A largely strand-built patch of protein, rich in tryptophan and glycine and dotted with acidic residues, posed a mixed chemical problem. A binder had to cover aromatic surface while finding partners for the polar groups it shielded from water. The target was a head-to-tail adaptor from Streptomyces, and the starting design was a helical minibinder of 63 residues.

Target sequence: MPTMEELRDRLRRRPGMEGLTDEQADDLLDEAADAVRDYCGWRVWPRETETVTVDTVGGPVAGLPTMMLHAVTAVETRPQYDHGLDAWTAVAGGWDWSEGGWLWRCGCWSDGPRRVRAEMDSGYEEPPGAVGSVLVALAARTATAPVGVSSEQAGGESVSYATSGGSEDSGVGGMLTGAERRVLDRYRLANRP

Starting binder: MTNKEAFKKELEKYFEKYAKDPEKFFASKEFKYLLQLVKFFPDKISEEDKERAEKIIREYEER

Computed backbone of the complex, before any changes:
């Protein structure tokens, strides 16, 4: 898995990118990271401990917003009808987790929005190698995107792609290509099995 | 109770429901829960219980 230093070096090896400072390269990579995370629906990297609150649908299994789960250190629930500020109740036992981001409970989770809160250790240490390649490609395109290229004229109705990017297969400034989206699909929360 | 004991207790509830009425079990939410436990938590289930569950799943798939 590439480090940020390795990604800066790879970005600077691309044509026209040789003069980027560390700060400029980091800014471009950070912007690319935002786009990747927006597509995937979760942080992906780095590995961090965080508290998340999730909706549940009543059953033994609930999904946490991660596909790389290292540990769950605390789980809390709140009753469906109790909306008080300190309504959260610790679940002392009878629950477990899987590395793919699933949370299990004997006796099932309650049904409703924001019924489960978990403290989790989640994320890859570094961007996965394929994700790193997408980051570099996207950062380079963002740096070179022509000012004033607005919408794709033929694609006015596909406005979701058109502001600074092309169609889903073209990859114009700031937009993920279809090929890049296919790479990212294995890291995309919506595609989690 | 331990998490292993809790998984076993939950699975025994599903096995009991299957044994009472297999056709009703296959149409139930509990069959979906069995599938989820085997798919997502295979390392938390004893090999004996996993084999029992897989036999039930194969019966469903052969219908």

All structures here were computed, so every effect on binding is a prediction rather than a measurement. Swaps always refer to binder residues.

## Round 1: N3→H, Y33→M, F41→W

What these swaps did to predicted binding, relative to the starting design, was reduce it sharply. Binder N3, in helix 1, had hydrogen-bonded to the backbone of target G94 and W95, and binder Y33, in helix 3, had rested on target G59 and P60. The binder's loop residue F41 had nestled among target W97, S98, W102, L103 and W104. The variant could not be placed reliably, and no single swap could be blamed.

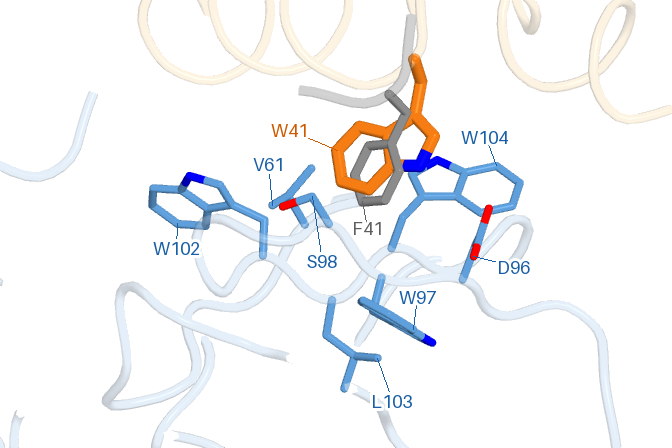
F41→W beside target V61, D96, W97, S98 and W102 to W104, with the old side chain gray, the new one orange and the target blue. These views use one predicted model apiece and draw its polar contacts as dashes; the discussion ignores those that don't recur across predictions.

## Round 2: F41→K

In our computational screen, F41→K was predicted to weaken binding greatly. No dependable binding position emerged. A flexible, charged lysine was probably a poor substitute for a flat ring among the target's tryptophans.

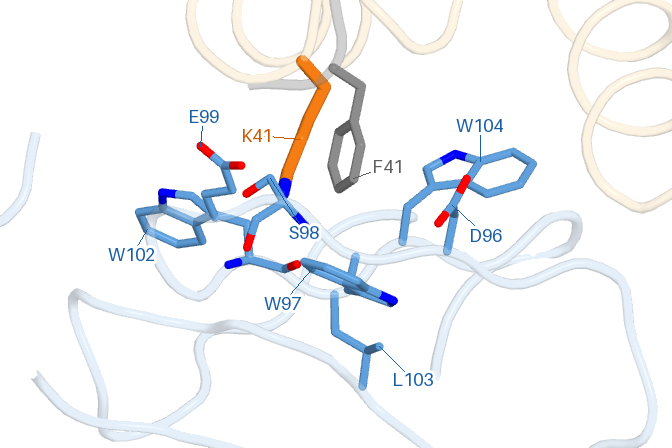
F41→K, laid onto the earlier pose, near target W97, S98, W102 and W104.

## Round 3: F7→R, F41→I

With this pair, modeled affinity fell steeply. Binder F7, in helix 1, had lain against target D96 and W104, so both swaps removed rings that met the same tryptophan. Isoleucine kept position 41 hydrophobic, but the complex was uncertain and its effect could not be separated from the arginine's.

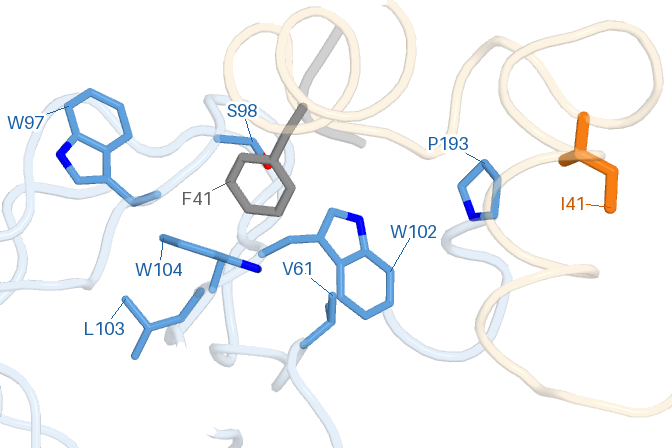
F41→I, overlaid on the earlier pose, near target V61, W97, W102 and W104.

## Round 4: F7→L, K39→G

This variant was expected to show much weaker binding than the running best. It gave up the ring at binder position 7 and the K39 side chain that had touched target P193, and it found no convincing placement. Glycine may also have loosened helix 3.

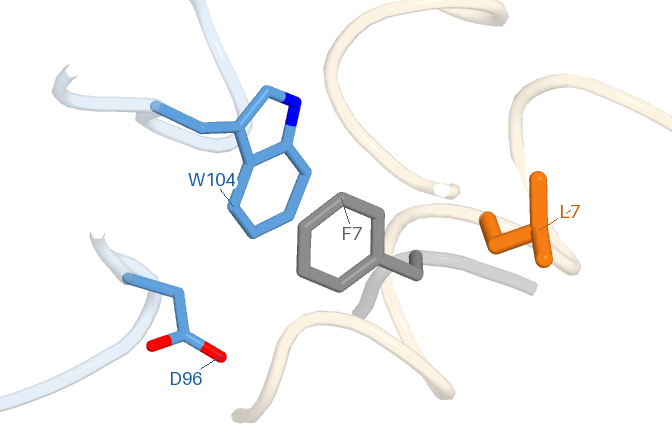
F7→L, laid onto the earlier pose, beside target D96 and W104.

## Round 5: N3→I, K32→Y, D43→E

Compared with the running best, the binder carrying these swaps showed a loss of predicted affinity. Binder K32 and D43 had made no lasting target contact, whereas the N3 side chain offered hydrogen bonds that isoleucine could not. That made position 3 a plausible cause, though the new contacts were unresolved.

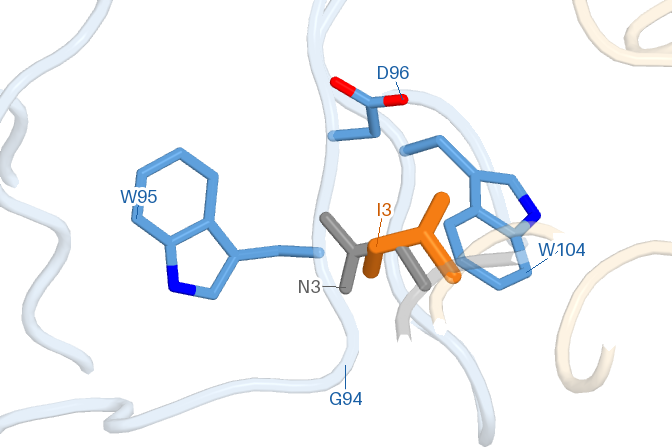
N3→I beside target G94, W95, D96 and W104.

## Round 6: E10→I

The modeling led one to expect E10→I to bind more weakly than the running best. Binder E10 had leaned on target W104, and the variant had no trustworthy bound arrangement. Although more hydrophobic, branched isoleucine may have fitted that ring less well than glutamate's flexible stem.

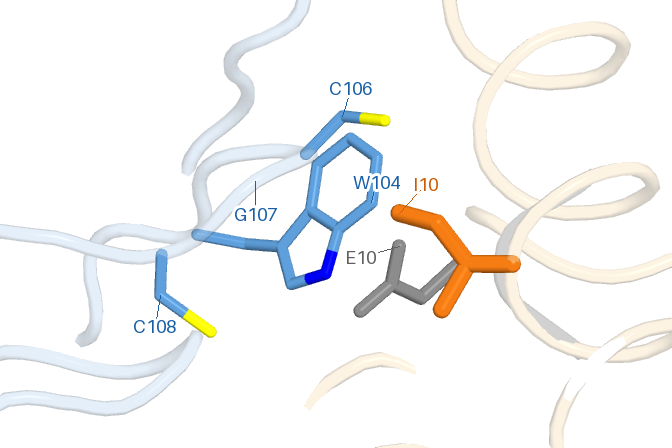
E10→I, overlaid on the earlier pose, near target W104 and C106 to C108.

## Round 7: D43→E

What D43→E did to computed binding was improve it greatly. Aspartate in this binder loop had held no steady contact, but glutamate touched target S98 and hydrogen-bonded to the backbone of target E99. The extra methylene apparently supplied enough reach to outweigh E99's nearby negative charge.

Elsewhere, binder F40 gained a backbone hydrogen bond with target S98, while binder N3 and F41 settled against target W95 and V61, respectively. Binder A6 lost touch with target C106, as did binder Q36 with target V61. This variant became the running best, which suggested that the loss in round 5 came from the accompanying swaps.

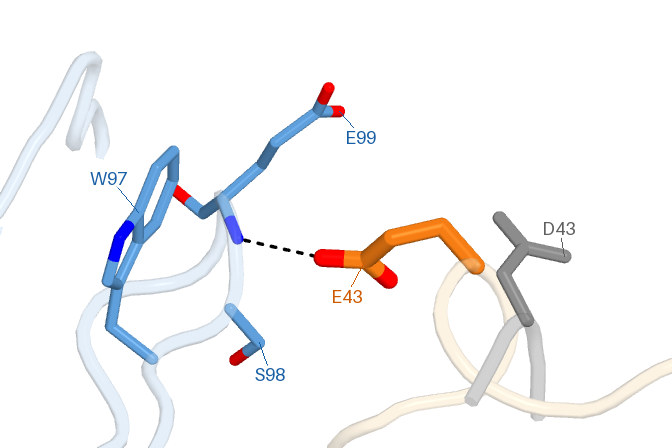
D43→E beside target W97, S98 and E99.

## Round 8: N3→L

In our screen, N3→L was predicted to weaken binding severely. Leucine resembled asparagine in size but lacked the amide that could bond to the backbone of target G94 and W95. The binder no longer docked convincingly, consistent with a need for that polar anchor.

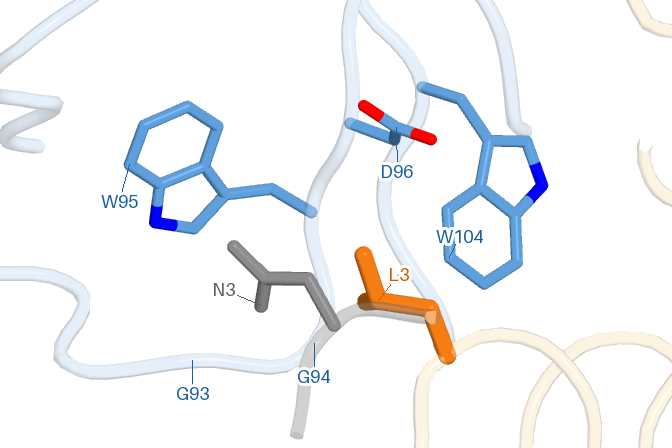
N3→L near target G93 to D96 and W104.

## Round 9: N3→L, E43→D

With these swaps, predicted affinity dropped far below that of the running best. The variant lacked both the amide at binder position 3 and the longer side chain that had reached target E99. Its position on the target remained undetermined.

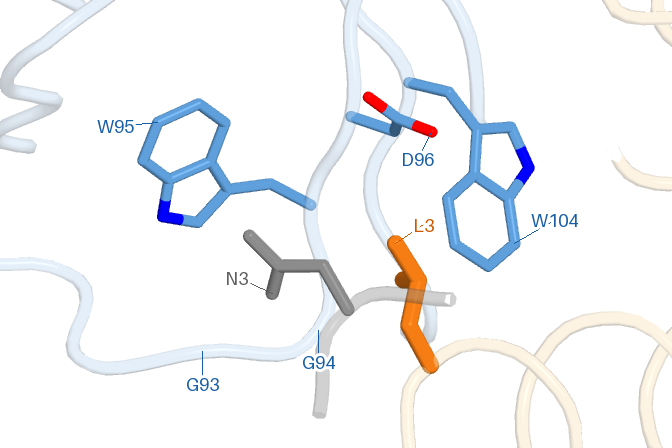
N3→L with target G93, G94, W95, D96 and W104.

## Round 10: N3→A, E10→Q, K55→R

Far weaker binding than the running best was expected of this variant. Binder K55, in helix 4, had no regular target contact, and glutamine roughly preserved the shape of binder E10. Losing the binder's N3 hydrogen bonds was again a likely cause, but no reliable complex confirmed it.

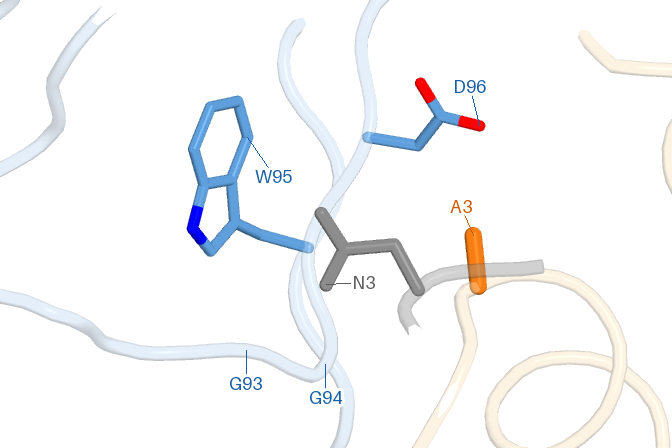
N3→A beside target G93 to D96.

## Round 11: F7→V, F40→D

Against the running best, this binder showed a large loss of computed affinity. Binder F7 had covered target W104, and binder F40, in helix 3, had sat against target V61, W102 and P193. No clear pose remained. Shrinking one side chain and putting a charge against nonpolar surface could each have contributed.

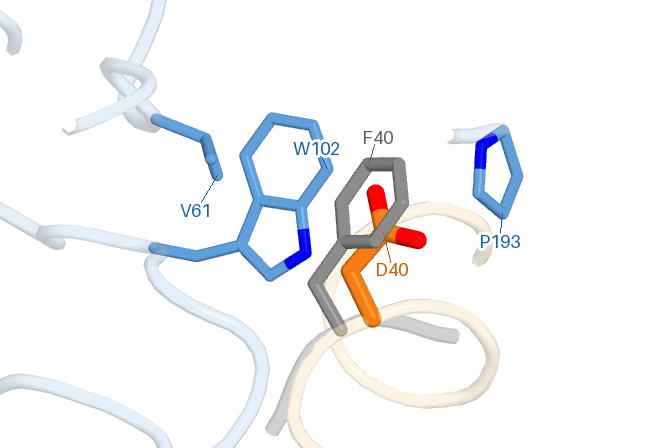
F40→D, laid onto the earlier pose, beside target V61, W102 and P193.

## Round 12: N3→I, L37→I, K44→R

One would have expected this variant, from its model, to bind far more weakly than the running best. Binder I3 lay against target G94, W95, D96 and W104, but without asparagine's hydrogen bonds. Binder I37 only grazed target W104, where leucine had packed, and binder R44 kept the salt bridge to target D96 but lost lysine's packing. The backbone hydrogen bond between binder F40 and target S98 also disappeared. Broader contact at position 3 apparently could not offset these losses.

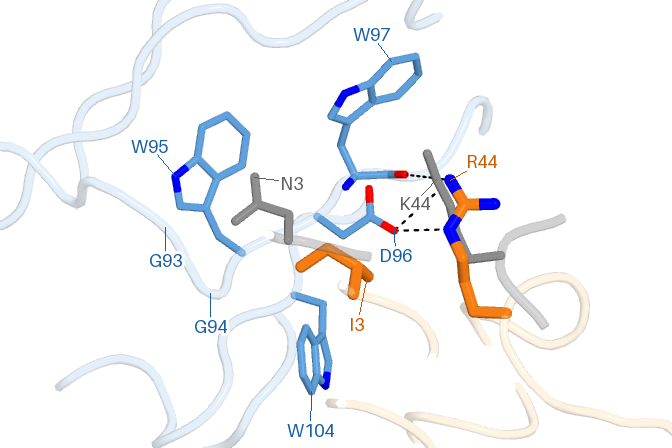
N3→I and K44→R near target G93 to W97 and W104.

## Round 13: K17→A, F31→M

The effect of this pair on predicted binding was to improve it, and both swaps were carried forward. Neither binder position, in helices 1 and 3, touched the target consistently before or after, so the contacts did not explain the gain.

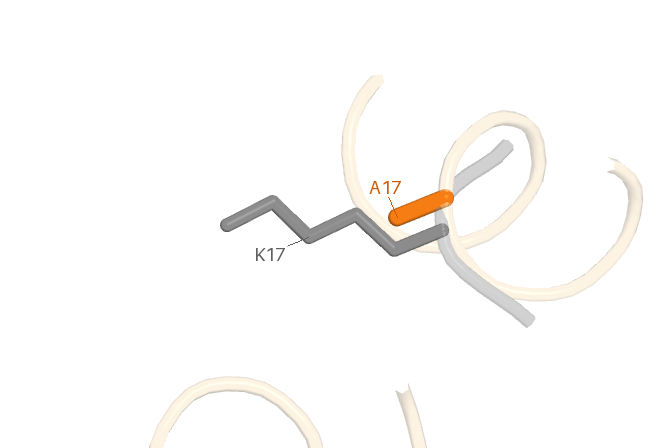
K17→A, with no target residue close enough to draw.

## Round 14: A6→M, A27→R, F40→Y

Our screen predicted that these swaps would strengthen binding, and the variant became the running best. Binder Y40 kept the contacts with target V61, W102 and S98, and exchanged packing on target P193 for a hydrogen bond to its backbone, presumably through the new hydroxyl. Binder M6 reached target G94 and C106, whereas alanine had touched target W104. Binder position 27, in helix 2, still had no stable contact. Either interface change could have helped, but neither was tested alone.

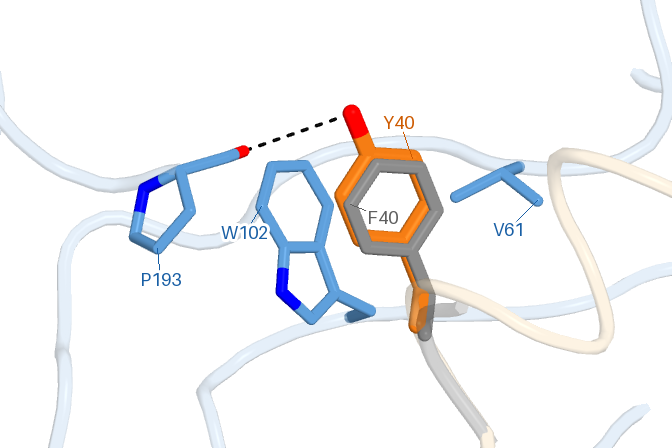
F40→Y beside target V61, W102 and P193.

## Round 15: M6→E

With M6→E, modeled affinity fell, and methionine was retained. Glutamate still met target G94 and C106 and also touched target W104. The cost of stripping water from a carboxylate on this largely nonpolar surface probably outweighed the added contact.

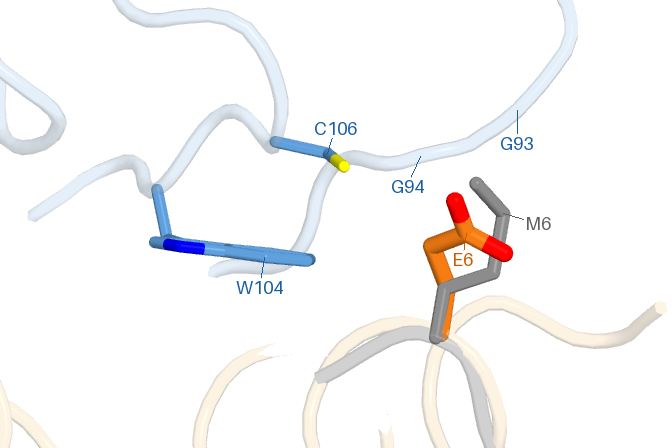
M6→E near target G93, G94, W104 and C106.

## What the predictions favored

The overall best was the round 14 design, carrying A6→M, K17→A, A27→R, F31→M, F40→Y and D43→E. It was predicted to bind far better than the start, with a confidently modeled interface.

Final binder: MTNKEMFKKELEKYFEAYAKDPEKFFRSKEMKYLLQLVKYFPEKISEEDKERAEKIIREYEER

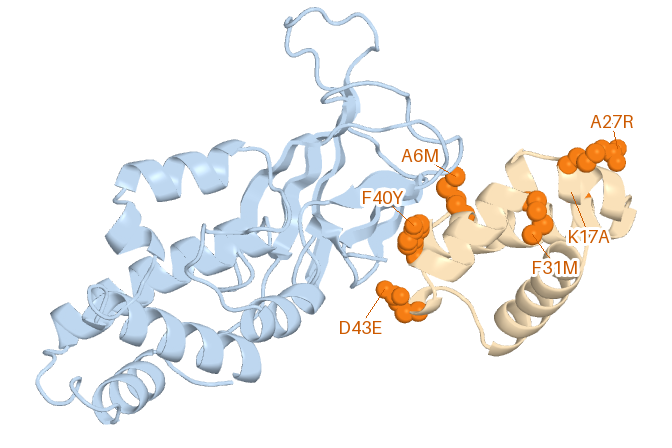
The final complex, with the target pale blue, the binder pale orange and the side chains that differ from the start as orange spheres.

The predictions favored an aromatic center, with binder F41 among target W97, W102 and W104, and a ring at binder position 40 against target V61 and W102. Binder F7, E10 and L37 gathered around target W104, while binder Y33 and K39 covered neighboring loops. Among these positions, only 10 and 41 were changed alone, so the evidence for the others was weaker.

Around that center, the models preferred polar side chains able to reach the target's backbone: asparagine at binder position 3, glutamate rather than aspartate at 43, and possibly tyrosine at 40. Binder K44 supplied a positive partner for target D96, and methionine suited binder position 6 better than glutamate. The changes to avoid in the binder were a nonpolar replacement for N3, isoleucine at 10, lysine at 41, an acid at 6 and, less certainly, loss of the rings at 7 and 40.